The target is the nitrogen fixation protein NifQ from an unclassified Psychromonas, possibly a single domain of it. The site is largely helical and mixes amides and charged groups with nonpolar side chains. A binder has to cover the nonpolar surface while replacing the hydrogen bonds that the polar groups would otherwise make with water.

Target sequence: MQKNANYDEYRHIGERPIIFPFSCSVDLSALNQIFFKQIISAQLTGKAALPHGLGLDSASYNEIVKKLNCTEINALEIQWQKSERSIIHQRAEIQEELLGLRGEERNELVNLLANDANQEISDAMQIAIIVATACLTSFHLWSSLGLQDRAQLGSLLKYNFPALHAKNKNNMRWKRFFYRCLCEQGGDYICKAPTCEACRSYAECFA

Starting binder, a 113-residue nanobody (VHH): DVQLVESGGGLVQPGGSLRLSCAASESLARINLVAWYRQGPGEQRELVAVITNRDRRNYADSVKGRFTISRDNAKNMVYLLMSNLRPEDTAVYYCNRLLGGPWGQGTQVTVSS

The predicted pose of the binder on its target:
Amino acid sequence: MQKNANYDEYRHIGERPIIFPFSCSVDLSALNQIFFKQIISAQLTGKAALPHGLGLDSASYNEIVKKLNCTEINALEIQWQKSERSIIHQRAEIQEELLGLRGEERNELVNLLANDANQEISDAMQIAIIVATACLTSFHLWSSLGLQDRAQLGSLLKYNFPALHAKNKNNMRWKRFFYRCLCEQGGDYICKAPTCEACRSYAECFA
Amino acid sequence: DVQLVESGGGLVQPGGSLRLSCAASESLARINLVAWYRQGPGEQRELVAVITNRDRRNYADSVKGRFTISRDNAKNMVYLLMSNLRPEDTAVYYCNRLLGGPWGQGTQVTVSS
Repeated sequence: MQKNANYDEYRHIGERPIIFPFSCSVDLSALNQIFFKQIISAQLTGKAALPHGLGLDSASYNEIVKKLNCTEINALEIQWQKSERSIIHQRAEIQEELLGLRGEERNELVNLLANDANQEISDAMQIAIIVATACLTSFHLWSSLGLQDRAQLGSLLKYNFPALHAKNKNNMRWKRFFYRCLCEQGGDYICKAPTCEACRSYAECFA
Repeated sequence: DVQLVESGGGLVQPGGSLRLSCAASESLARINLVAWYRQGPGEQRELVAVITNRDRRNYADSVKGRFTISRDNAKNMVYLLMSNLRPEDTAVYYCNRLLGGPWGQGTQVTVSS
């Protein structure tokens, strides 16, 4: 049964329904529930290039998992806790180290995304943080997020960041488009030596 | 790099208000994101509020409607206005970049009757 269709329709017309006081509690948006479930499942099973927690603070991540209330996710979290020495854990730790080294770059990307976030989607900020964190890898952005393909990434971006999505008029690869936006805004050190241009996987970063 | 220093904490009664300040050592205009975090006794540090360089704001659910983050680039300040304070808001409050460097000393907020 489809939940809260009426709230989604109000969001579309630029008005946000105000349902006191329960509209103030965080219900994950219907479409972002799908994205969160897919991204979290992919990270927990080694199919994404993200740290555990997706670059979010622990409280935010735990709140999302709780609100998803998904048996599969809960089981994967339990398995994650039991598999501390697995290759999947080691890969996630590498992504955590990358985030630590490139935190300022990640923050610039969050700022870019958040400035164009759909104000009617309260969890768009969490999506911005996750997407920015995934941008730090050398893989395709949709692959780093554990999404199915570029089209699914496009849907995620259109839903959460419609203004930024519309600015990509030439249908540029999303990661390349984001870094171009930062370069045009005066992010000189990103333009001087983009990580993708300095590495052997340049085409993958911008394809 | 930019240092961010917290101040303005104190003892306040439930229902009261308090404004925290975050002073930047360099021009705040070059700092894209500033966040307030808090850590209660025996708890993990949690993100409370975020503000972008264009004043886009986001809040934790536990503080929505009660807390307001703002920035004043001319004064190199970020503020957290806390109203309708509850005992569970008792914590050390920190300002930092969203994924930032070392944590400052923080400023203690105690909400008690």

All structures and changes in binding described here are predictions, not measurements. Numbering is sequential along each chain and follows no antibody scheme. Each round makes one swap in the baseline, the best design so far, and is compared with it.

## Round 1: N58R

With N58R installed, the nanobody is predicted to be a far inferior binder. In CDR2, N58 hydrogen-bonds to the backbone of target S122 and rests against M125. The variant has no reliable modelled pose, so its contacts are unknown, but a long, charged side chain may be hard to accommodate beside the methionine. The baseline keeps N58.

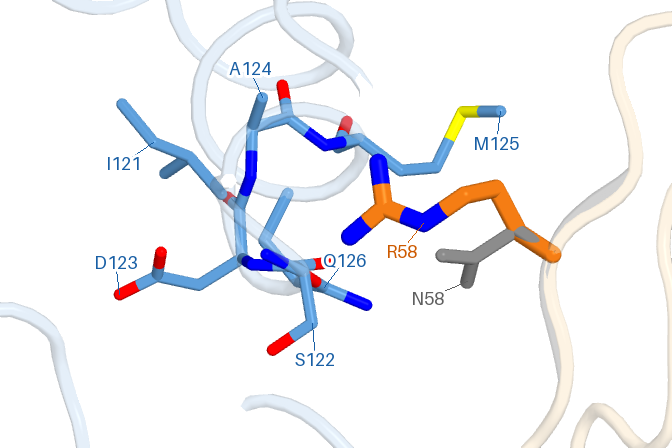
N58R laid onto the earlier pose near target S122 and M125, with the old side chain gray, the new one orange and target residues blue. Throughout, dashed lines are the polar contacts of just the one model drawn; the text follows the consensus of the predictions, so the two can differ.

## Round 2: R54H

In this binder, R54H sharply reduces predicted binding. R54 of CDR2 lies against target N115 and forms a salt bridge with D116. Histidine is shorter and mostly neutral, so it probably cannot supply the same reach or charge. No dependable complex emerges, and the swap is dropped.

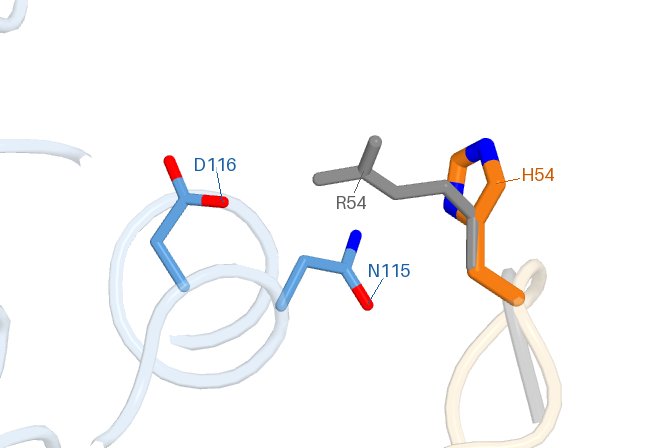
R54H superposed on the earlier pose, with target N115 and D116.

## Round 3: T52N

The computed outcome of T52N is a large loss of binding. T52, also in CDR2, touches target A114 and hydrogen-bonds to N115. Asparagine can form hydrogen bonds too, but it places its polar atoms farther out and lacks threonine's methyl group, which may spoil a close fit. The variant's placement is uncertain, and T52 stays.

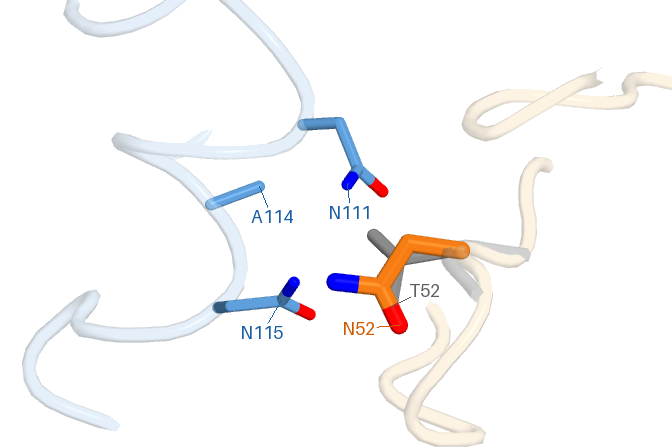
T52N laid onto the earlier pose beside target N111, A114 and N115.

## Round 4: L98D

Predicted affinity with L98D falls far below the baseline. L98 in CDR3 makes hydrophobic contact with target V110 and I129. An aspartate here would have to shed water against side chains that cannot compensate its charge, a likely reason that no credible pose is found. Leucine is retained.

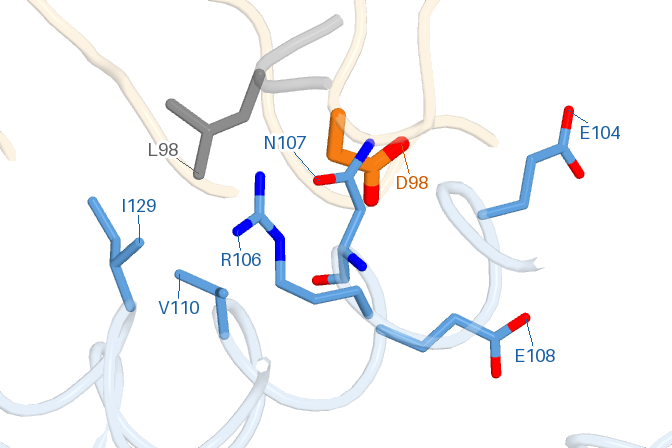
L98D on the earlier pose, among target residues including V110 and I129.

## Round 5: N32D

Owing to N32D, the modelled complex weakens greatly. N32 in CDR1 sits against target N111. Aspartate has nearly the same shape but adds a negative charge, which nearby target E108 may repel. The variant's pose is too uncertain to confirm this, and the swap is discarded.

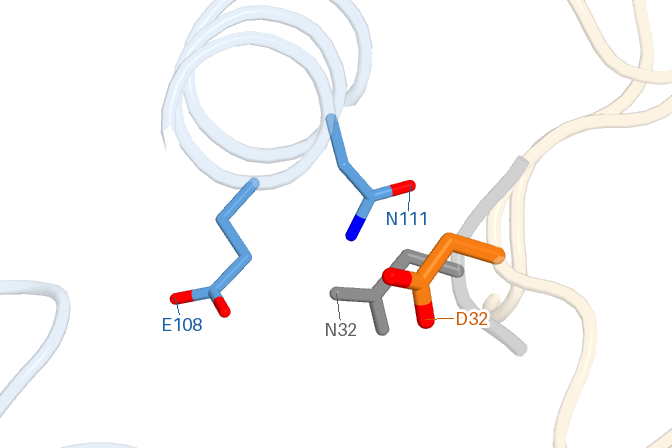
N32D with target E108 and N111.

## Round 6: N32Y

With N32Y in place, the design is expected to bind much more poorly. The amide next to target N111 becomes a bulky aromatic ring, and again no trustworthy pose results. Taken with N32D, this suggests a position sensitive to both charge and size. The baseline keeps asparagine.

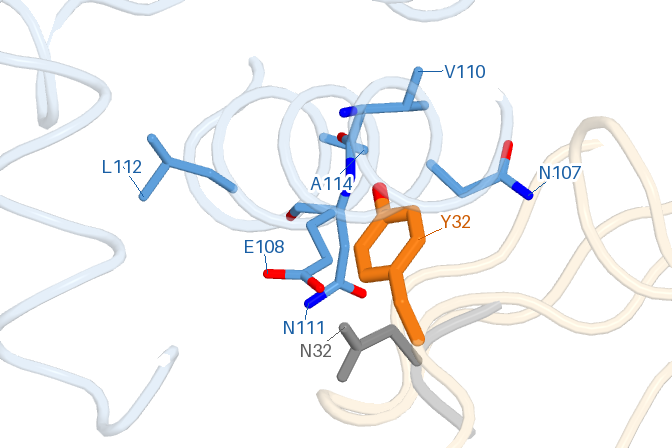
N32Y superposed on the earlier pose near target N107, E108 and N111.

## Round 7: R56E

R56E strongly reduces the binder's predicted affinity. R56 in CDR2 hydrogen-bonds to the backbone of target A117 and lies along Q119. Glutamate cannot donate to a backbone carbonyl, and it brings a negative charge near target D116. Either effect could explain the absence of a well-defined complex. R56 stays.

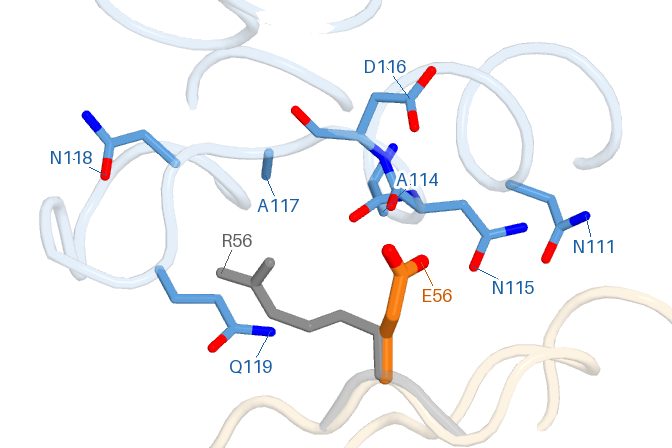
R56E laid onto the earlier pose beside target N115, D116, A117 and Q119.

## Round 8: A29S

The expected outcome of A29S is no real change in binding. Neither alanine nor serine at this CDR1 position makes lasting contact with the target, so the added hydroxyl apparently has nothing to engage. The baseline keeps A29.

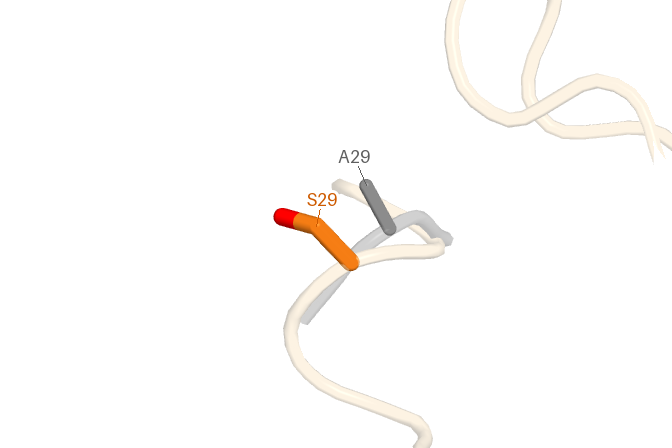
A29S, with no target residue close enough to be drawn.

## Round 9: N58F

Predicted affinity with N58F rises far above the baseline. The CDR2 residue gives up its hydrogen bond to the backbone of target S122, but the ring keeps the contact with M125 and extends to A114 and A117. Covering this nonpolar patch appears to be worth more than the polar bond. The contrast with N58R suggests that the patch accepts bulk when it is hydrophobic. N58F enters the baseline.

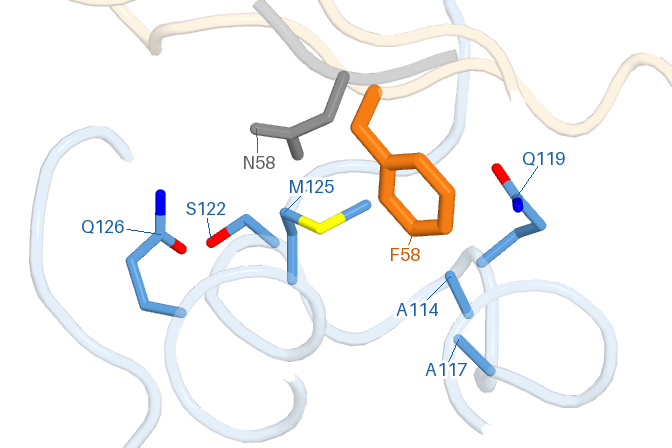
N58F with target A114, A117, S122 and M125.

## Round 10: V50E

Owing to V50E, the complex is predicted to weaken severely. V50 in CDR2 rests on target M125, which binder F58 also contacts. Glutamate would probably bury an unpaired charge in this hydrophobic cluster. The variant cannot be placed with confidence, and valine remains.

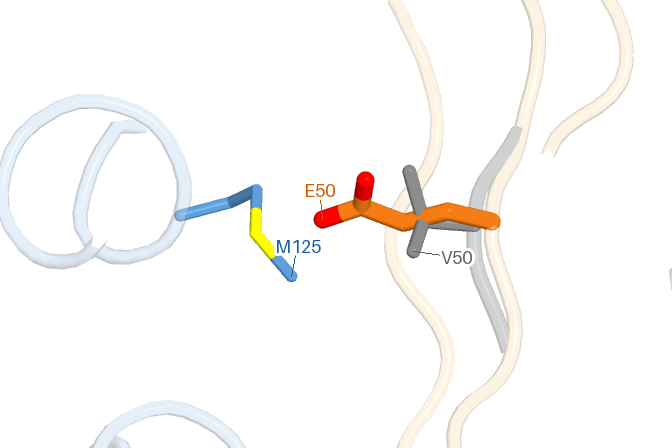
V50E on the previous baseline pose, next to target M125.

## Round 11: N53D

With N53D installed, the nanobody is predicted to be a superior binder. Like asparagine, D53 in CDR2 hydrogen-bonds through its backbone to target N111 and makes further hydrogen bonds to N111 and N115. The unchanged contacts do not explain the gain, although a carboxylate may be a stronger acceptor for the target's amides. N53D is carried forward with N58F.

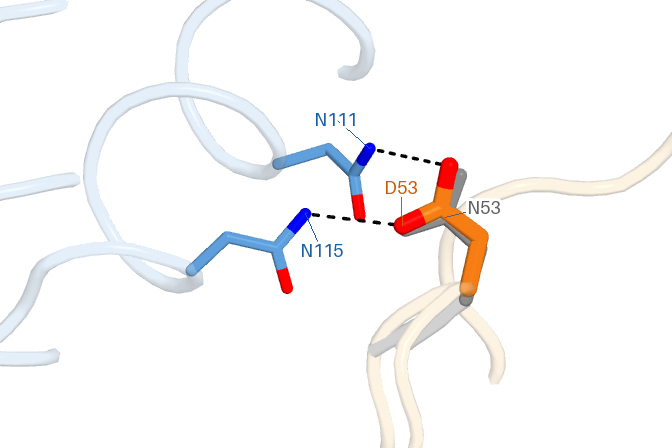
N53D with target N111 and N115.

## Round 12: T52D

In this design, T52D greatly reduces computed binding. In the current baseline, binder T52 both touches and hydrogen-bonds to target N115, whereas the variant has no reliable pose. Neutral asparagine also fares badly here, so charge alone is an unlikely explanation, and threonine's compact, branched shape may be what matters. T52 is kept.

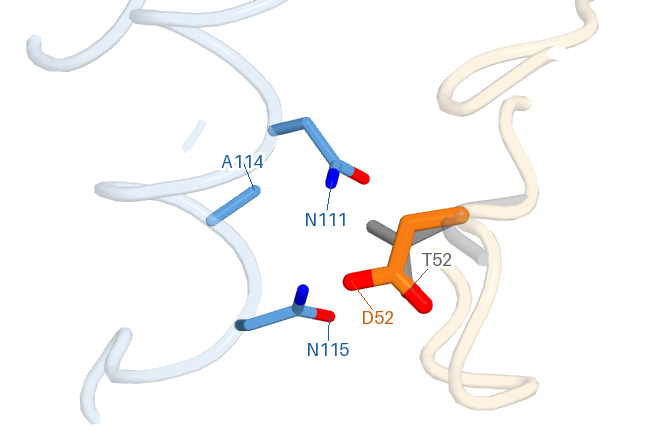
T52D laid onto the earlier pose near target N111, A114 and N115.

## Round 13: L99F

The predicted outcome of L99F is a gain in binding. In the baseline, L99 of CDR3 contacts target R106 and I129. Phenylalanine keeps these, adds G103 and N107, and hydrogen-bonds through its backbone to N107. Meanwhile, binder L98 loses its backbone hydrogen bond to N107, and binder N32 gains contact with that residue. The broader ring probably covers the helix better, using the room left by glycine's missing side chain. L99F joins the baseline.

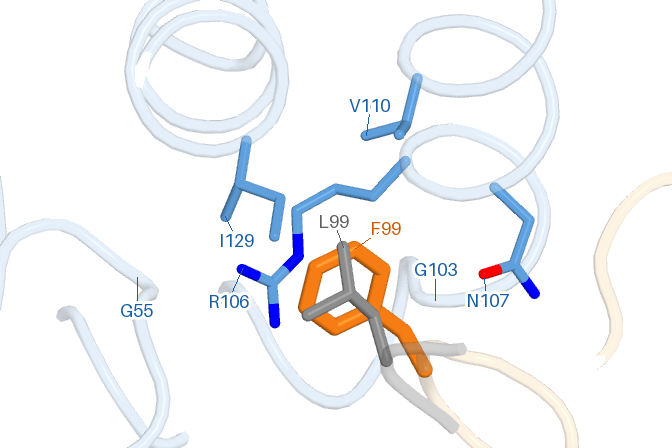
L99F with target G103, R106, N107 and I129.

## Round 14: L33F

Computed affinity with L33F drops well below the baseline, a large decline. Leucine and phenylalanine at this CDR1 position touch the same target residues, N107, V110 and N111. Elsewhere, binder N32 loses contact with N107, and framework Q44 comes to rest against target S58. These shifts hardly account for so large a loss, but they suggest that the ring disturbs an already snug fit. L33 stays.

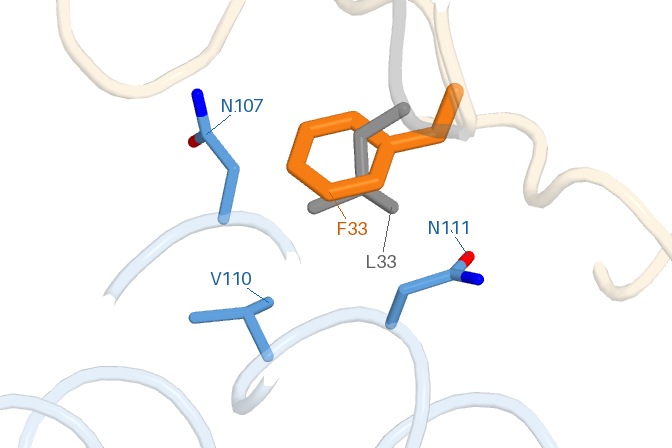
L33F with target N107, V110 and N111.

## Round 15: F58L

Owing to F58L, the modelled complex weakens. Leucine at this CDR2 position still meets target M125 but no longer reaches A114 or A117. Hydrophobic character alone therefore seems insufficient, and the ring's breadth appears to contribute. The baseline keeps F58.

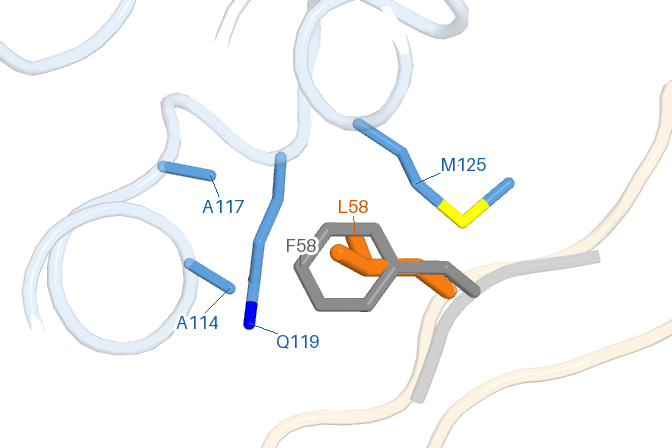
F58L with target A114, A117 and M125.

## Round 16: R56K

With R56K installed, the design is expected to be a roughly equivalent binder. In the current baseline, R56 of CDR2 hydrogen-bonds to the backbone of target N115 and A117 and lies against N115 and Q119. Lysine retains only the contact with N115. The hydrogen bonds thus appear dispensable, and the loss with R56E may owe more to charge reversal. Without a gain, R56 remains.

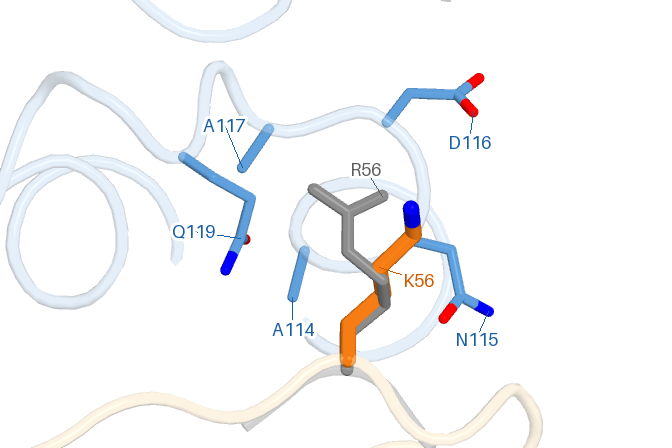
R56K with target N115, D116, A117 and Q119.

## Round 17: R56Y

In this binder, R56Y sharply reduces predicted binding. Tyrosine only grazes target A114, N115, A117 and Q119, and it makes none of arginine's hydrogen bonds. Binder N32 also loses its contact with target N107. Together with the glutamate and lysine variants, this suggests that position 56 needs a flexible, positively charged side chain. The swap is dropped.

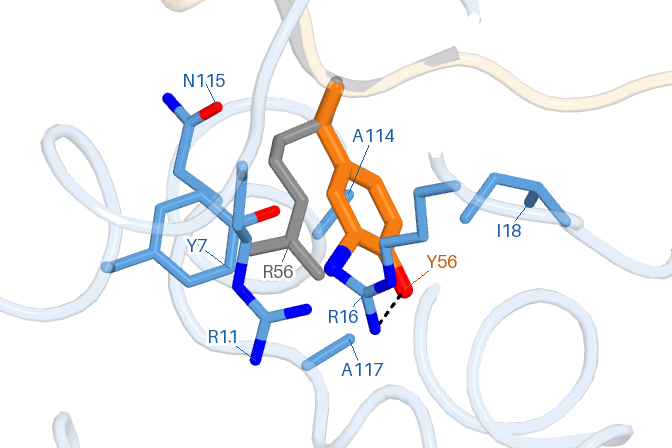
R56Y, with the old binder laid onto the new pose and target residues including Y7, R11, A114, N115 and A117 drawn.

## The resulting design

The best design combines N53D, N58F and L99F. It is predicted to bind far better than the starting nanobody, and its interface is modelled with confidence.

Final sequence: DVQLVESGGGLVQPGGSLRLSCAASESLARINLVAWYRQGPGEQRELVAVITDRDRRFYADSVKGRFTISRDNAKNMVYLLMSNLRPEDTAVYYCNRLFGGPWGQGTQVTVSS

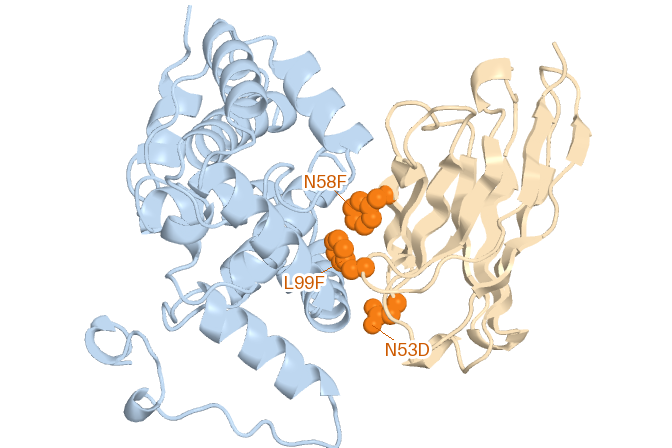
The whole final complex, with the target pale blue, the binder pale orange and the side chains that differ from the start as orange spheres.

## What the target asks of a binder

The predictions favor hydrophobic side chains on two patches. Target A114, A117 and M125 suit phenylalanine at binder position 58, with V50 alongside on M125. Target V110 and I129 suit binder L98, while F99 extends the coverage over G103, R106 and N107. Binder L33 also meets V110, and there leucine is preferred to a ring.

Around target N111 and N115, the predictions favor compact polar residues in the binder: N32, T52 and an aspartate at 53. Near target D116 they favor long, basic side chains, with arginine at 54 and arginine or lysine at 56, although R54 touches N115 without its original salt bridge in the final model. Untested contacts complete the interface: binder R97 and D61 form salt bridges with target E104 and K67, and binder Q44 and the backbone of L47 hydrogen-bond to target S58 and D57.

The predictions disfavor acids at binder positions 32, 50, 52, 56 and 98, arginine at 58, histidine at 54, asparagine at 52, and aromatic rings at 32, 33 and 56. A ring is favored where it reaches additional target surface, and a new charge where hydrogen-bonding partners are already in place.